Biochemist: The target is a LexA family protein from Acinetobacter, and its partner is a 63-residue minibinder.

Target sequence: MPLCTPGTNINGTDTLCNYFYNVPSVQMEKLMTPFCFEFAKRLNQALDEAGIPQHGKSTILAKEIGVGVKAANKWINGETLPTVEKIVDIALFLKKSVSWLITGIDDDNDSRPDKEIAISRLAMARYAPVLSWVQAGVWTDMDSVVLSGDEEVLPLTPYAGKNSFYLTVKGESNFPEFEDGEKICIDPDFCLSDIQNGEMIVVRWDNKATFKALVVESDKLFLKALNPDWHPKIIEIPEGAVLVGKYAGSFIPPRRF

Starting binder: EPVSFSIRAPGEREPVRIRITLEDDGTIEVEGPLDELVEFFANFIQSPEDFRAFARQVERLSR

In silico complex, binder last:
């Protein structure tokens, strides 16, 4: 459980950031190189396992995927990444899991799913939709959410499970800790018994949802607003209330005046 | 044209600031703590075009 701040270990943080302060250009290439390099390692491994000799890798891959040899060569050398669609095509060709090829994490026995389904699953695995509080107020599970296709999506935080979604903070019940406009990531794959005292949660009843801190006292459960001037600051969780999910981190857009 | 945003881990008081600068020559500069940059972008960004699309999205979300 990550109760320590990311910055408490000075030796492991800020190194790349400090490096970039004095180099005003081309910072992105240095950041992207680890991602491209790791993908290229897995791509080369898969090509080797498919019995493709080193000198034929770019040509054969280009032919099978329907791209120029230059593009395939860049993937193999770790210079660029393919699009998600091309990665699915590559995984199908090389008989590898799409998840493993993209992330290095084996997704078990997903042996060559339908391409459109694989692309949809991959997109959902790396993105979370921004939902409305109305949707949270009637929340049951992610499968029952009707997505129009116009929803904004944001990267999934490292702290959240794949079924997570974002809500946008409105109002001042948790000001100044959580400010209006902050995108809060909510992970629904928890039970209320999994939530520790002081953790932020989203709970719904009467078709309304609220974002508050859980307070556990003498086997009773309460919701606490973090704003010291808010009234009521603490309420008992109503019978019939449903946990929507646990707070799993924020994406905080810039504030403009 | 810099675009900035922050991420906050659950249980942390202080958010971590990340700044993206899109240069006229197509160079993309990303500033921020290494660990969060690697984890965050490994889940999302697969190409420079993804960075540009994300930067536009952050601008739409800003207030």

Where does the binder sit?

Structural biologist: Its first strand pairs with the target's backbone at S250 and I252, while its two helices cover a largely hydrophobic surface that includes target Y127, P155, P158 and F251. None of these binders has been made or assayed; structures and binding effects alike are predictions.

Biochemist: What does the replacement A9D do in the loop after the binder's first strand?

Structural biologist: It underperforms the starting design in silico. A9 rests against target Y159, whereas the aspartate version cannot be placed reliably. A charge may be unwelcome beside that aromatic ring, and alanine stays.

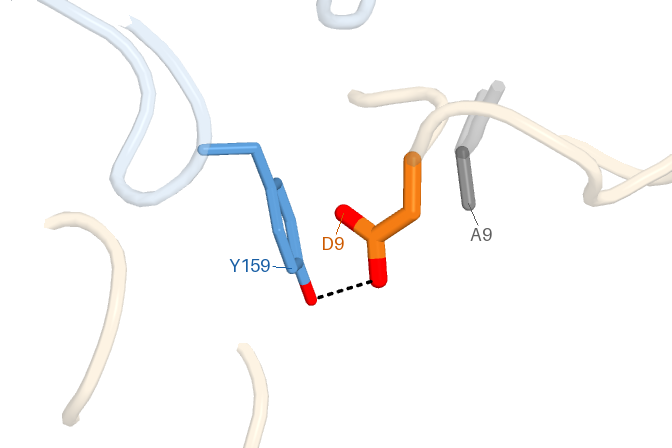
A9D beside target Y159, with the old side chain gray, the new one orange and target residues blue. In every panel, a dashed line is a polar contact in that particular model; the discussion ignores those that don't recur across predictions.

Biochemist: And A53F, in the second helix?

Structural biologist: That design is predicted to bind much more tightly and becomes the best design so far. Alanine has no consistent partner, but phenylalanine reaches target Y127 and V153, plausibly covering unused hydrophobic surface. The binder also shifts, moving its F40 from target P155 to T157 and P158, so the benefit may extend beyond the new ring.

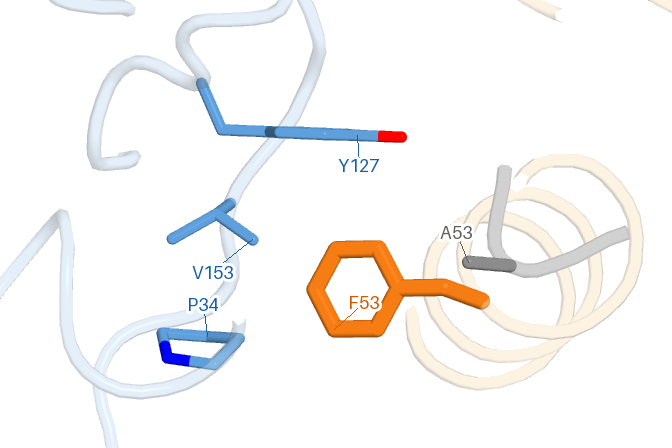
A53F with target P34, Y127 and V153.

Biochemist: With F53 carried forward, how does F5L in the first strand fare?

Structural biologist: It underperforms by a wide margin in silico. Leucine still touches target F251, as phenylalanine does, but the binder moves and its F54 and V58 lose that same partner. The larger ring may organize the packing around F251.

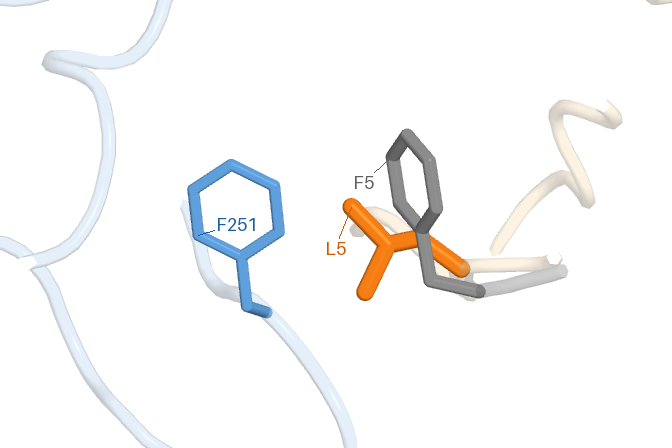
F5L next to target F251.

Biochemist: What about P10M, back in the loop?

Structural biologist: The design is predicted to bind far more weakly. Proline nestles against target Y159, Y247, A248 and G249; with methionine, no dependable arrangement emerges. A compact ring that restrains the loop probably fits better than a long, flexible chain.

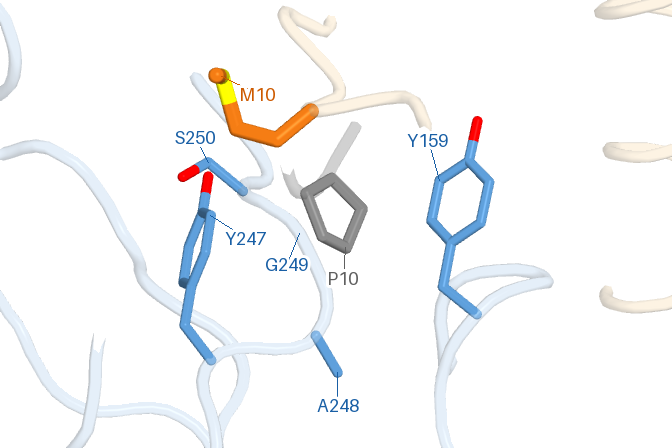
P10M overlaid on the earlier pose, with target Y159, Y247, A248 and G249.

Biochemist: How about S47A, between the helices?

Structural biologist: In silico, it underperforms badly. Serine has no regular target contact, and alanine gains one with F35, but the binder shifts and its I7, L37 and F40 lose target F251, P158 and T157, respectively. Perhaps serine helps shape the connecting loop.

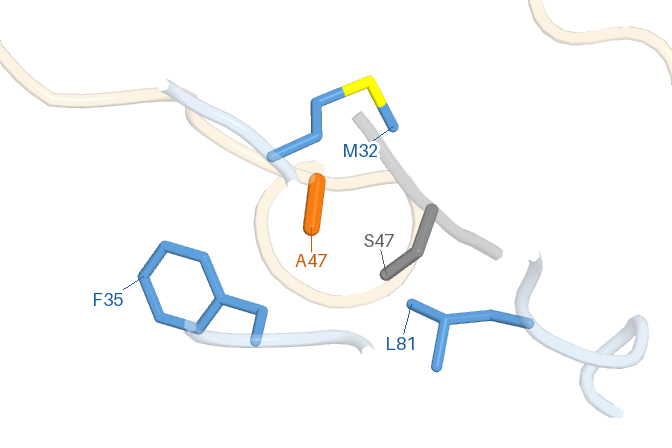
S47A with target M32, F35 and L81.

Biochemist: What happens with Q57V in the second helix?

Structural biologist: Much weaker binding is predicted. Glutamine lies against target V153, while the shorter valine only grazes V153 and L154. The binder moves, and its R60 and S62 lose hydrogen bonds to the target backbone at D150 and P254. Valine's limited reach and lower helix propensity could both contribute.

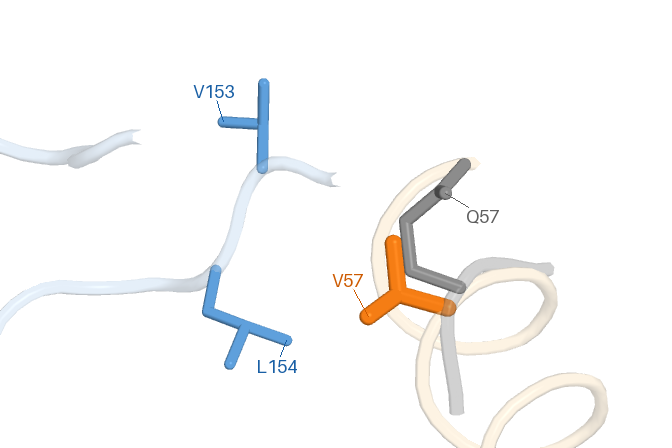
Q57V beside target V153 and L154.

Biochemist: And F5Y, in the first strand?

Structural biologist: This design greatly underperforms the best design so far in silico. Tyrosine keeps the contact with target F251, adds L154, I252 and P253, and hydrogen bonds to E152, but the binder adopts a different pose. The original arrangement may have no room for a hydroxyl. Together with F5L, this suggests a preference for a plain aromatic ring.

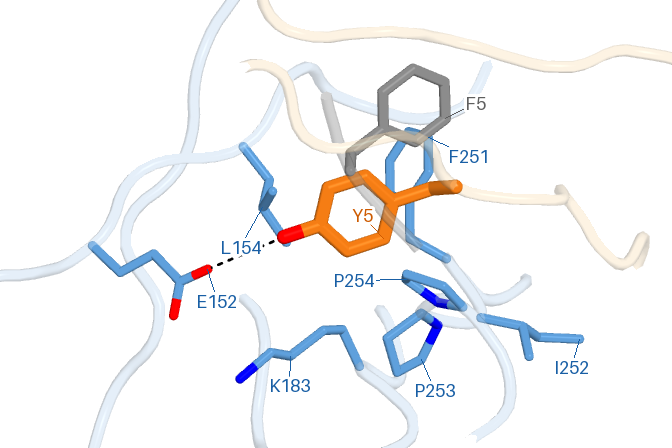
F5Y among target E152, L154, F251, I252 and P253.

Biochemist: What does F41H do in the first helix?

Structural biologist: It is predicted to bind more weakly. Either ring meets target P155, but with histidine the binder shifts and its I7 leaves target F251. The smaller, more polar ring is probably a poorer partner for proline's nonpolar face.

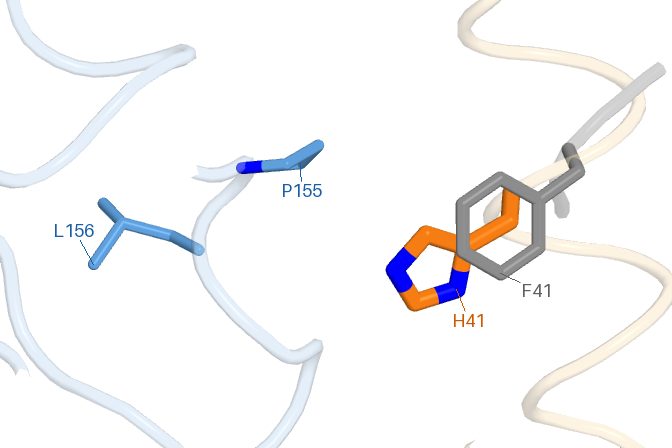
F41H with target P155 and L156.

Biochemist: And R8Q, on the pairing strand?

Structural biologist: It underperforms heavily in silico. Glutamine preserves the backbone pairing with target S250, but arginine's hydrogen bond to the backbone of target E177 disappears and the pose shifts. Length and positive charge likely suit this acidic corner, which also holds target E182.

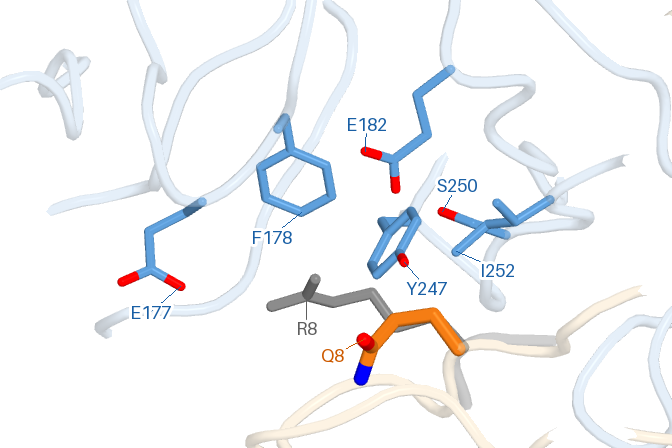
R8Q near target E177, E182 and S250.

Biochemist: How does S62I fare, near the binder's C-terminus?

Structural biologist: That design is predicted to bind far more weakly. Serine hydrogen bonds to the backbone of target P254 and touches R256, whereas isoleucine leaves the binder's placement uncertain. A bulky, nonpolar side chain may be unsuited to this polar edge.

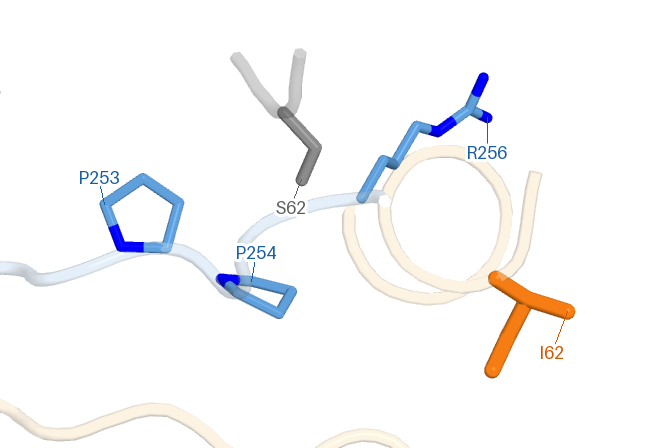
S62I overlaid on the earlier pose, with target P253, P254 and R256.

Biochemist: What about A9P in the loop?

Structural biologist: It outperforms the best design so far in silico and takes its place. Proline sits against target Y159 just as alanine does. Elsewhere, binder E36 gains a hydrogen bond to Y159 and binder D50 a salt bridge with target R126, although binder P10 and L37 lose target Y247 and P158. Proline may steady the loop without the charge that aspartate brings.

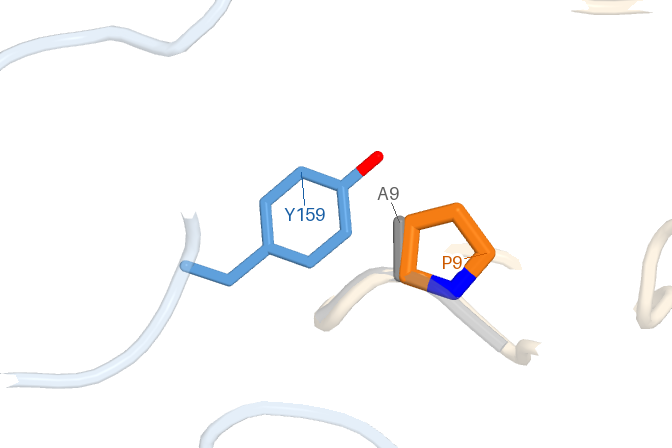
A9P beside target Y159.

Biochemist: With P9 and F53 in place, what does F44L do in the first helix?

Structural biologist: Predicted binding is essentially unchanged, so phenylalanine stays. Leucine covers the same target residues, R126, Y127 and P155, suggesting that hydrophobic bulk is enough here. The binder's D50 salt bridge is lost, while its L37 and F40 pick up target P158 and L156.

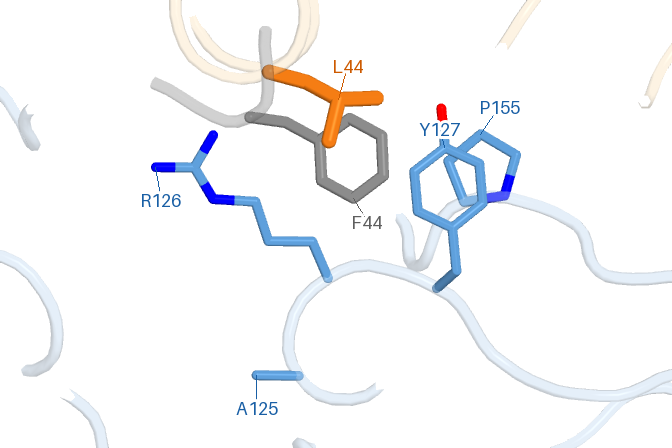
F44L with target R126, Y127 and P155.

Biochemist: And F40R, one turn earlier?

Structural biologist: The design underperforms in silico. Arginine retains phenylalanine's contacts with target T157 and P158 and adds hydrogen bonds to the backbone of L156 and T157, but binder D50 loses its salt bridge. The new bonds may not repay the cost of partly burying a charge.

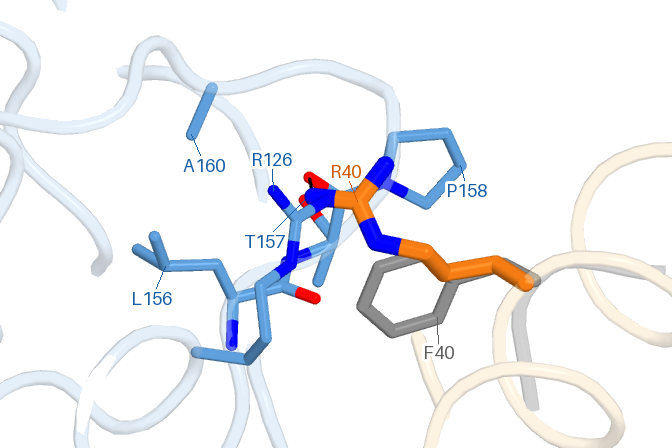
F40R with target R126, L156, T157 and P158.

Biochemist: What comes of D50Y in the second helix?

Structural biologist: It is predicted to bind more weakly. Tyrosine trades the salt bridge with target R126 for contact with target V84 and L122, and binder L61 loses target K183. The charge pair seems more useful than that packing, though F44L loses it with no net penalty.

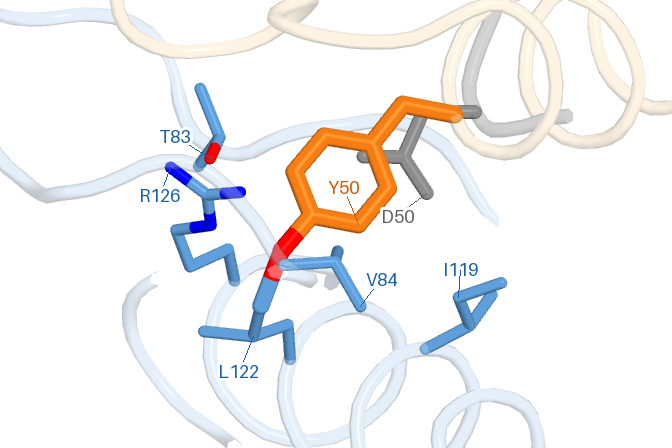
D50Y near target V84, L122 and R126.

Biochemist: How about D25T, in another binder loop?

Structural biologist: In silico, it underperforms severely. Aspartate has no persistent target contact, yet the threonine version has no trustworthy placement. The contacts do not explain this; an effect on the binder's own turn is possible.

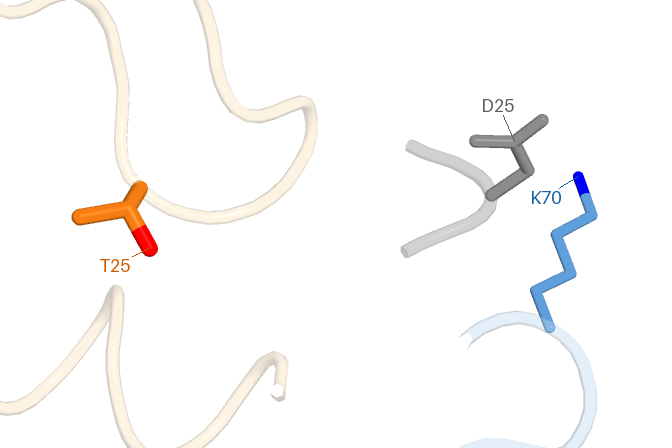
D25T overlaid on the earlier pose, with target K70.

Biochemist: Which design is best overall?

Structural biologist: The one carrying A53F and A9P. It has a confidently modelled interface and is predicted to bind much more tightly than the starting binder.

Final binder: EPVSFSIRPPGEREPVRIRITLEDDGTIEVEGPLDELVEFFANFIQSPEDFRFFARQVERLSR

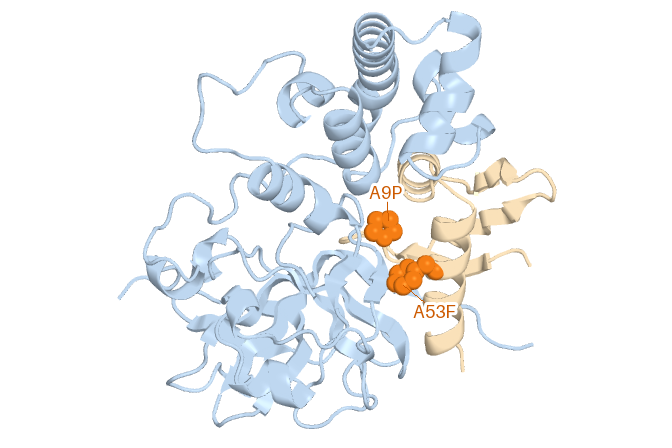
The final complex, with the target pale blue, the binder pale orange and the A9P and A53F side chains as orange spheres.

Biochemist: So what does this target want from a binder?

Structural biologist: The predictions favor a strand paired with target S250 and I252, backed by broad hydrophobic coverage. That means phenylalanine at binder position 5 against target F251, at 53 against Y127 and V153, and at 40 and 41 along P155 to P158, with either phenylalanine or leucine at 44. Prolines at binder positions 9 and 10 suit the surface around target Y159.

Around that core, they favor the binder's long, positive R8 near target E177 and E182, acidic D50 facing R126, Q57 reaching V153, and small, polar S62 by R256. They disfavor charge at binder positions 9 and 40, more polar rings at 5 and 41, and flexible bulk at 10. They also favor keeping binder D25 and S47, even though neither holds the target directly.